# Side-chain swaps in a nanobody directed at a DUF1844 domain-containing protein

The target was a DUF1844 domain-containing protein from Verrucomicrobiota.

Target sequence: MAEVQKDTIGSREDTLRFLDLVGLFSTQGMMALGKLANPATGKAEKNLAAAQLFIDMLDMLERKTRNNLTADEAKVLRSALTDLRLMFVEESKASTEPSKSEAQETGTNETKVRFQKKYD

Starting nanobody (VHH), numbered sequentially along the chain: DVQLVESGGGLVQAGGSLRLSCAASGFPSGLSSMYWGRQAPGKGREWVSGINVDLGVTAYASSVKGRFTISRDNAKNTLYLQMNNLKPEDTALYYCVKGFFNPRSDIEILEKYGYWGQGTQVTVSS

Predicted structure:
């Protein structure tokens, strides 16, 4: 069975669905990291086990889709993973007093992380 | 067909308030997120606020947090932006956007794949 499909007409809609899927898992990951309030309680609650699950699911998605994504799809997925992994490390180290450059990434990362820090 | 119609813009003095509305229709199923974006004179578009309607999650740019409130009326399929304590730097063309929720995404990706309205002008005088 040969792989058949290059549906150019439907590819934008599939890209939107892919980006939305990444966004839903990323949002749930951020909620589990305490970066977004849980709408049911109105509070930001940390659950590192749940956060790891959403990171693992996105990581699996990246591996299984490698070389089959548009540049934009790949960029969004990889950015989501990078950001969630960084936040996971930060939340895992919450009892430590990090003040070094490790806690402050480049301006690009700091810009993306700003949304999370703004949302209490 | 997809349609986004913004309204509620206008001229207001610094410290004033405006409420923007966006009527949305004709969208494919499965797109759960709505945003407000803006473009100030001589600048690129920037993300302002977003909501995921299925999860009820909201997010705000740091420059507007505490001053702006995004909300949605599900019965009317209408998105709102309540803007309080307006500043001259809030002067921009404000766009309603329907797309995907990714608060860490580059605005460029949202520009390429999201559905954008025509915009409503907000002008804040000092």
């Amino acid at each position: 069975m040969a792989e058949v499909q290059k549906d150019t007409i439907g590819s934008r809609e599939d890209t939107l669905r892919f980006l939305d899927l990444v966004g839903l898992f990323s949002t749930q990951g951020m909620m589990a990291l305490g970066k977004l309030a849980n709408p049911a309680t109105g509070k930001a609650e940390k659950n590192l086990a749940a956060a790891q699950l959403f990171i693992d699911m996105l990581d699996m998605l990246e591996r299984k889709t490698r070389n089959n994504l548009t540049a934009d799809e790949a960029k969004v997925l990889r950015s989501a993973l990078t950001d969630l992994r960084l936040m996971f490390v930060e939340e895992s180290k919450a009892s430590t007093e990090p003040s070094k450059s490790e806690a402050q990434e480049t301006g690009t990362n700091e810009t993306k992380v700003r949304f999370q820090k703004k949302y209490d | 067909d997809v349609q986004l119609v913004e309204s509620g813009g206008g001229l207001v003095q610094a410290g004033g308030s405006l409420r923007l509305s966006c009527a949305a229709s004709g969208f494919p199923s499965g797109l759960s997120s709505m945003y407000w974006g803006r473009q100030a004179p001589g600048k690129g578009r920037e993300w302002v606020s977003g909501i995921n309607v299925d999860l009820g999650v909201t997010a705000y740019a740091s420059s507007v947090k505490g001053r702006f409130t995004i909300s949605r009326d599900n019965a009317k399929n209408t998105l709102y932006l309540q803007m309080n304590n307006l500043k001259p730097e809030d002067t921009a063309l404000y766009y309603c956007v329907k797309g995907f929720f990714n608060p860490r995404s580059d605005i460029e990706i949202l520009e390429k794949y999201g559905y954008w309205g025509q915009g409503t002008q907000v002008t804040v005088s000092s």

All structures and binding outcomes described here were predicted computationally rather than measured.

Variant 1. According to the prediction, F100P made the binder no better or worse at holding the target than the starting design, which served as the first template. In the binder's CDR3, Phe100 had rested against target Leu19 and Asp20. Proline lay against Leu16 and Leu19 instead, the pose shifted, and binder Phe101 gained contact with target Gly23. A compact nonpolar ring could apparently stand in for the aromatic one, but the swap was not retained.

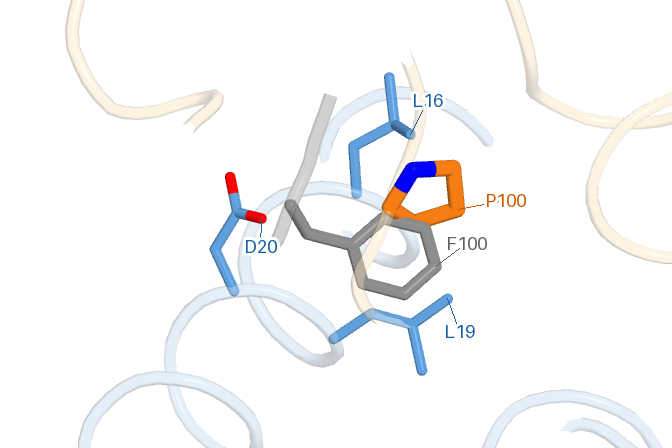
Close-up of F100P, with the old side chain in gray, the new one in orange, and target Leu16, Leu19 and Asp20 in blue. Dashes in these pictures mark polar contacts in a single prediction; the text counts only contacts that most of the models share.

Variant 2. Introducing P28L+S32T into the binder's CDR1 left its predicted affinity essentially unchanged. Pro28 had only grazed target Glu13, and leucine likewise only grazed target Leu16. Thr32 formed a hydrogen bond to target Asp20, which Ser32 had scarcely reached. That bond may have done little more than replace bonds to water, although the two swaps were not examined separately. The template stayed as it was.

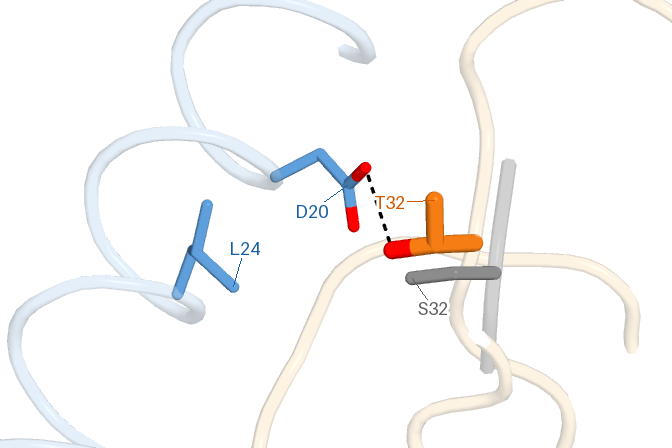
The S32T swap, shown with target Asp20 and Leu24.

Variant 3. With D106E, the computed affinity of the binder stayed about where it was. Asp106 in CDR3 had made marginal contact with target Lys75, whereas the longer glutamate formed a salt bridge with it in a shifted pose. Surface charge pairs often yield little once the costs of shedding water and ordering flexible side chains are paid, which may have been the case here. Aspartate was kept.

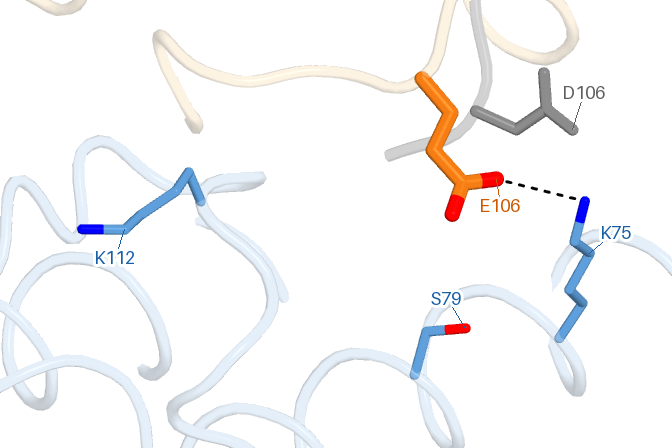
The D106E swap, shown with target Lys75 and Ser79.

Variant 4. The swap was N102F, and its modelled effect was a tighter hold on the target. Asn102 in CDR3 had brushed target Val76. With phenylalanine the pose shifted, and the ring lightly touched target Gly23 and Ser26. Such small residues leave room on a helix face for a large nonpolar group, which offered a plausible reason for the gain, although contacts this faint did not fully explain it. The variant became the template.

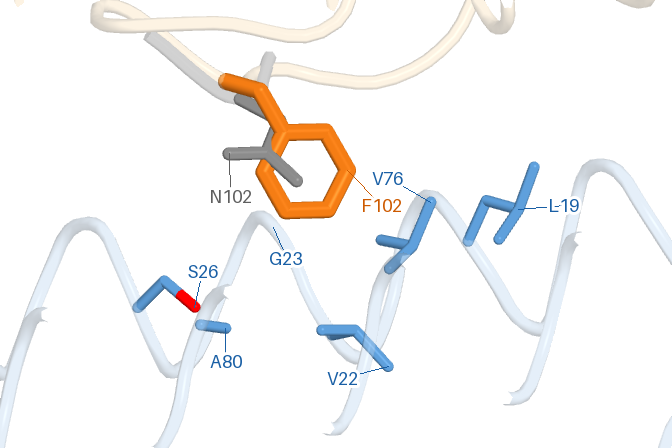
The N102F swap, shown with target Leu19, Val22, Gly23, Ser26, Val76 and Ala80.

Variant 5. When S33G was introduced, the prediction showed tighter binding. This CDR1 position made only glancing contact with target Asp20, both before and after. The differences lay elsewhere in the binder: the Phe101 backbone gained a hydrogen bond to target Asp20 and Phe102 settled against target Ser26, while Val57 lost target Leu36. Removing the serine side chain may have given CDR3 the room or freedom to seat itself better. The template now carried N102F+S33G.

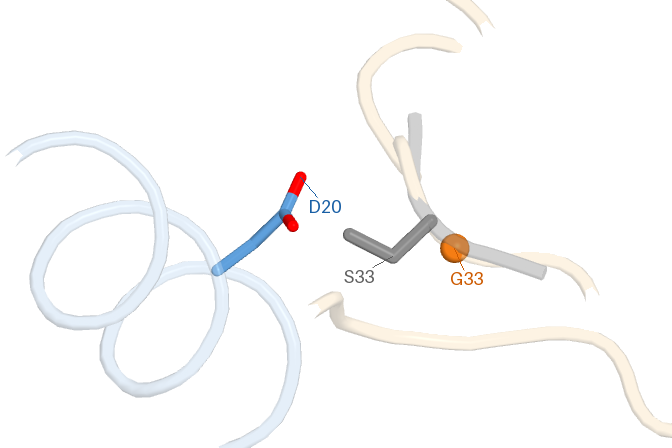
The S33G swap, shown with target Asp20.

Variant 6. Once I109M was introduced, binding was predicted to stay about the same. Ile109 in CDR3 had lain against target Asp72 and Val76, and methionine preserved those contacts while also reaching Lys75. However, binder Val57 lost target Met31, and binder Phe101 lost target Thr27. The site seemed to accept another nonpolar side chain, with the added reach perhaps offset by the losses elsewhere. Isoleucine remained in the template.

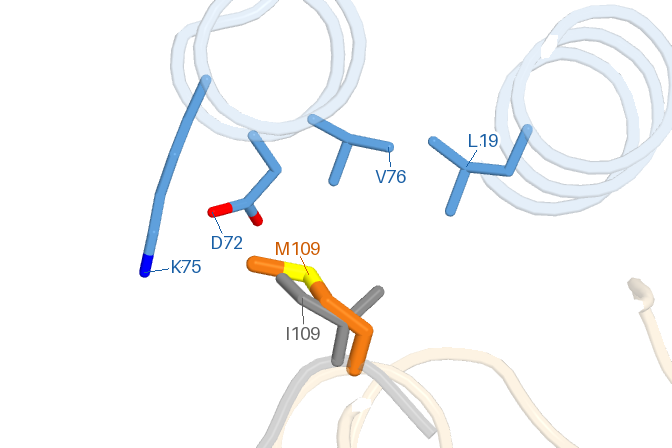
The I109M swap, shown with target Leu19, Asp72, Lys75 and Val76.

Variant 7. According to the prediction, F100P, now made in the N102F+S33G template, left the binder neither better nor worse at holding the target. Proline covered target Leu16, Leu19 and Asp20, as phenylalanine had in this background. Contact with target Ser26 passed from binder Phe102 to Pro103, which let go of target Leu36, and a backbone hydrogen bond to target Arg12 passed from binder Gly114 to Lys112. These exchanges appeared to balance, and the template was unchanged.

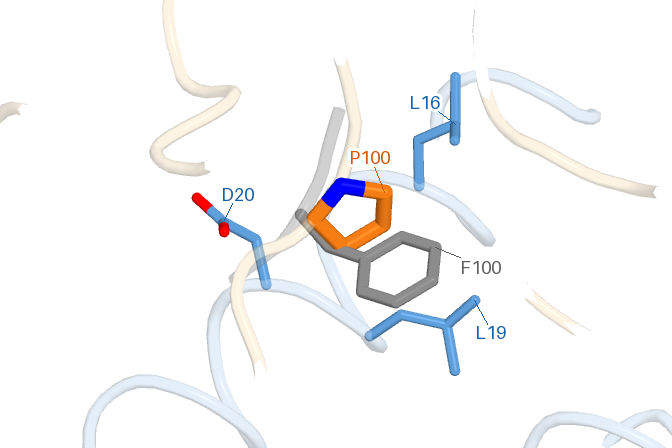
The F100P swap, shown with target Leu16, Leu19 and Asp20.

Variant 8. Introducing L55Y into the binder greatly decreased its predicted affinity. Leu55 in CDR2 had fitted against target Leu24 and Thr27, but tyrosine retained only Leu24. Binder Val57 also lost target Met31, and binder Tyr113 and Gly114 lost their backbone hydrogen bonds to target Arg12. The longer, more polar ring probably fitted poorly in the space leucine had occupied, disturbing contacts as far away as the other end of the target helix. The swap was discarded.

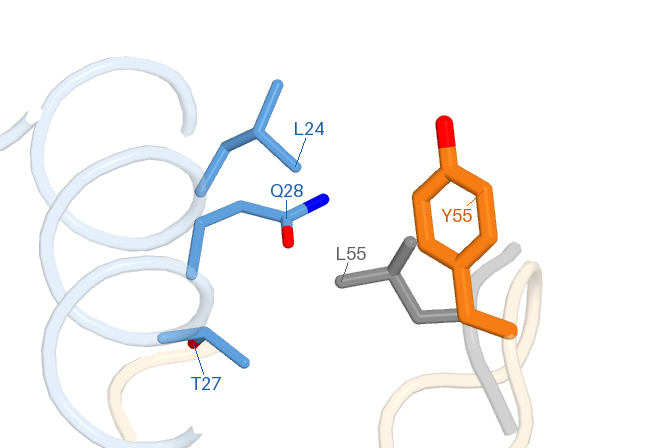
The L55Y swap, shown with target Leu24, Thr27 and Gln28.

Variant 9. With F100L, the computed affinity fell sharply. Leucine still met target Leu16, Leu19 and Asp20, but the pose shifted and the backbone of binder Phe101 lost its hydrogen bond to Asp20. Binder Phe102 parted from target Ser26 and Pro103 from target Leu36, although Pro103 and Val57, respectively, took up those contacts, and binder Lys112 gained a backbone bond to target Arg12. Loss of size or aromaticity was an unlikely cause, because proline had been tolerated. More plausibly, the branched leucine displaced the loop from Asp20 in a way that neither ring did. The template kept Phe100.

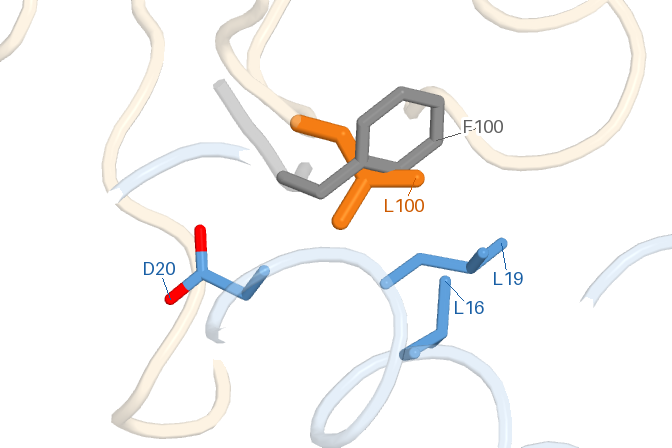
The F100L swap, shown with target Leu16, Leu19 and Asp20.

Variant 10. The swap was V57L, and the predicted result was a looser hold. Val57 in CDR2 had nestled among target Thr27, Met31 and Pro39. Leucine kept only Pro39, and binder Phe101 also lost target Thr27. Since both side chains are hydrophobic, the difference was probably one of shape, with the shorter valine better suited to the junction of helix and loop. Valine was retained.

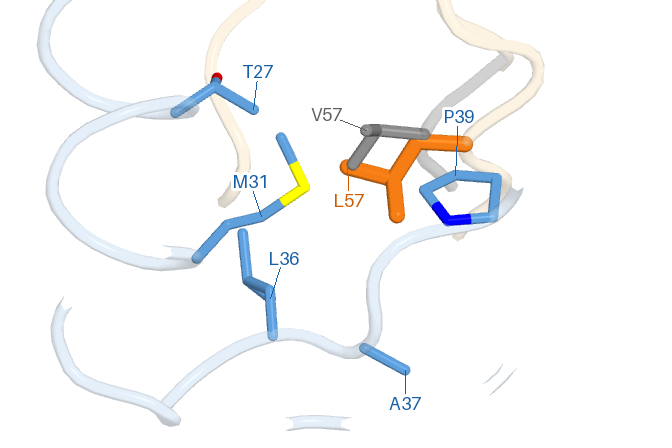
The V57L swap, shown with target Thr27, Met31, Leu36, Ala37 and Pro39.

Variant 11. When N52H was introduced, the prediction showed steady binding. Asn52 in CDR2 had made no consistent contact with the target, and histidine only skimmed target Leu24. The position seemed too peripheral for this swap to matter, and it was not carried forward.

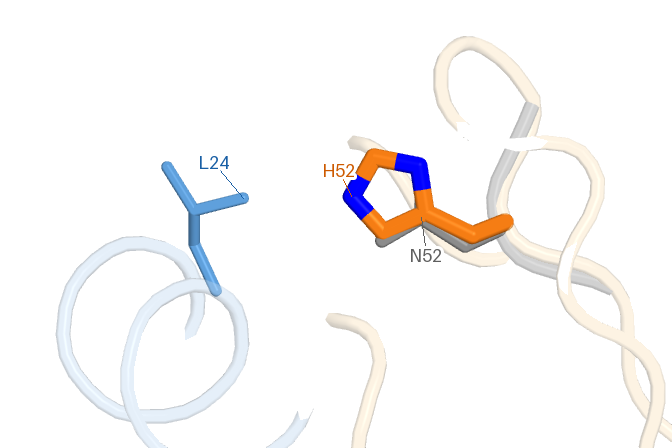
The N52H swap, shown with target Leu24 and with the old binder superimposed on the new pose.

Variant 12. Once F102H was introduced, binding was predicted to weaken. In the template, binder Phe102 spanned target Val22, Gly23, Ser26 and Val76. Histidine kept Gly23 and Ser26 but lost the valines. Binder Pro103 gained target Ser26, while Gly114 lost its backbone bond to target Arg12. Together with the poorer showing of asparagine, this suggested that the site favored a large hydrophobic ring over smaller, more polar groups. Phe102 stayed in the template.

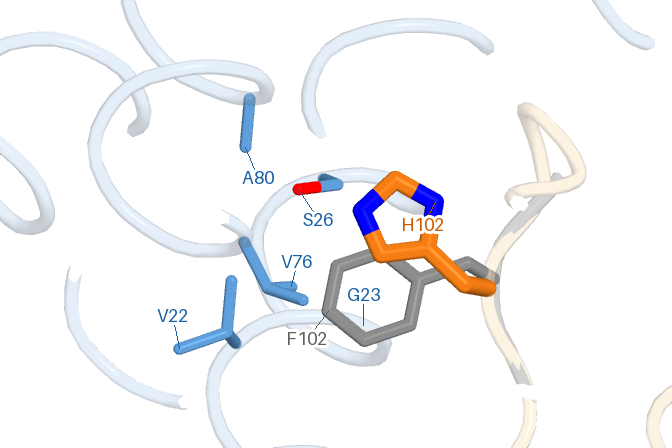
The F102H swap, shown with target Val22, Gly23, Ser26 and Val76 and with the old binder superimposed on the new pose.

Variant 13. According to the prediction, F100P+S105V made the binder better at holding the target. Pro100 preserved the contacts with target Leu16, Leu19 and Asp20, whereas CDR3 position 105 had no lasting target contact as either serine or valine. Binder Lys112 gained a backbone bond to target Arg12, while binder Val57, Phe102 and Tyr115 lost target Met31, Ser26 and Arg12, respectively. Because F100P alone had been neutral on this template, the gain pointed to S105V, by itself or in concert with proline. The contacts did not explain it, though valine may have steadied the loop. Both swaps entered the template.

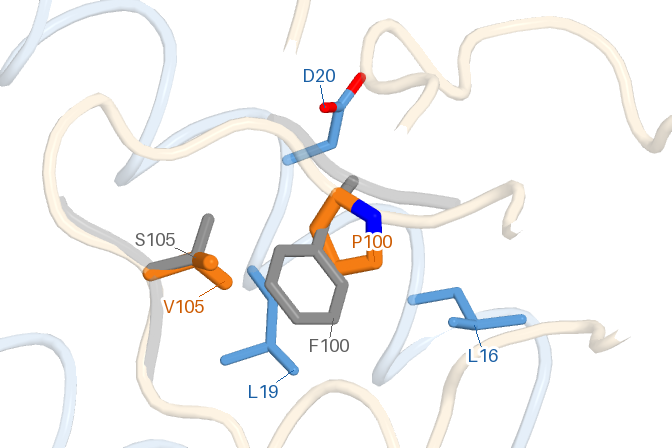
The F100P+S105V swaps, shown with target Leu16, Leu19 and Asp20.

Variant 14. Introducing I109D+G114A into CDR3 decreased the binder's modelled affinity. Asp109 gave up the contacts that isoleucine had made with target Asp72 and Val76, and Ala114 lost glycine's slight contact with target Arg12. Binder Phe102 came away from target Val22, Gly23 and Val76, and binder Asp54 approached the like charge of target Asp20. A new backbone bond from binder Ser29 to target Arg17 and a salt bridge from binder Arg104 to target Asp83 did not compensate. A carboxylate was probably ill suited to a site beside acidic Asp72 and nonpolar Val76, but alanine could also have strained the loop, so neither swap could be singled out. Both were dropped.

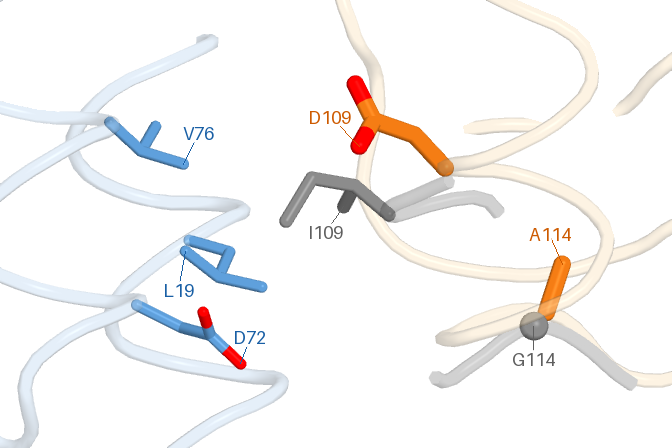
The I109D+G114A swaps, shown with target Leu19, Asp72 and Val76.

Variant 15. With E108D, the predicted affinity stayed roughly where it was. Glu108 in CDR3 had just reached target Lys75, and the shorter aspartate made no stable target contact. Binder Asp106 formed a salt bridge with that lysine instead, Val57 regained target Leu36, and Tyr115 lost target Leu16. As with D106E, pairing with Lys75 brought no evident net benefit, and the template stood.

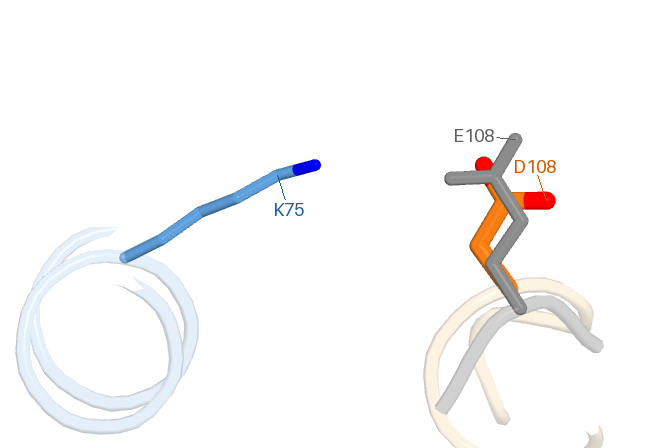
The E108D swap, shown with target Lys75.

The best design was variant 13, which carried S33G+F100P+N102F+S105V. It was predicted to bind far better than the starting nanobody, and its interface was modelled with confidence.

Final sequence: DVQLVESGGGLVQAGGSLRLSCAASGFPSGLSGMYWGRQAPGKGREWVSGINVDLGVTAYASSVKGRFTISRDNAKNTLYLQMNNLKPEDTALYYCVKGPFFPRVDIEILEKYGYWGQGTQVTVSS

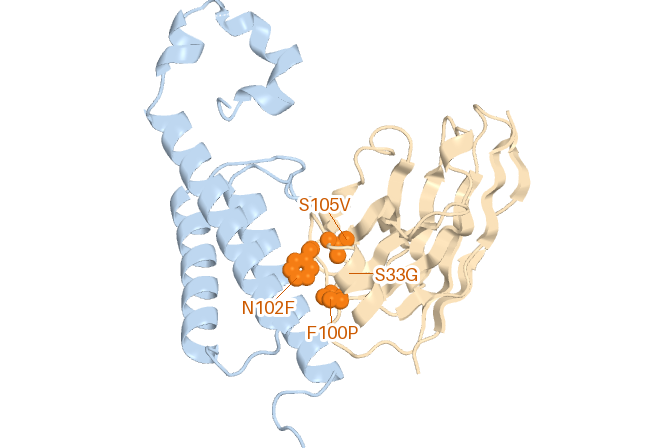
The whole final complex, with the target in pale blue, the binder in pale orange, and side chains that differ from the start as orange spheres.

Overall, the predictions favored a binder that laid a largely nonpolar stretch of CDR3 across the target's helices. Position 102 did best with phenylalanine, which finally covered target Leu19, Val22, Gly23 and Val76. Position 100 accepted phenylalanine or proline against target Leu16, Leu19 and Asp20, and position 109 accepted isoleucine or methionine beside target Val76. Binder Phe101 and Pro103 extended this surface to target Thr27, where a compact valine was preferred at CDR2 position 57. Polar anchors ran from binder Ser32 and the Phe101 backbone to target Asp20, and from binder Lys112 and Tyr113 to target Arg12 and Asp72. Glycine at 33, and valine at 105 alongside Pro100, were also favored, apparently through indirect effects.

The predictions disfavored tyrosine at binder position 55 and leucine at 100 most strongly, followed by leucine at 57, histidine or asparagine at 102, and the I109D+G114A pair. Added salt bridges to target Lys75 brought no predicted gain, whereas well-fitted hydrophobic side chains and an intact backbone bond to target Asp20 characterized the best design.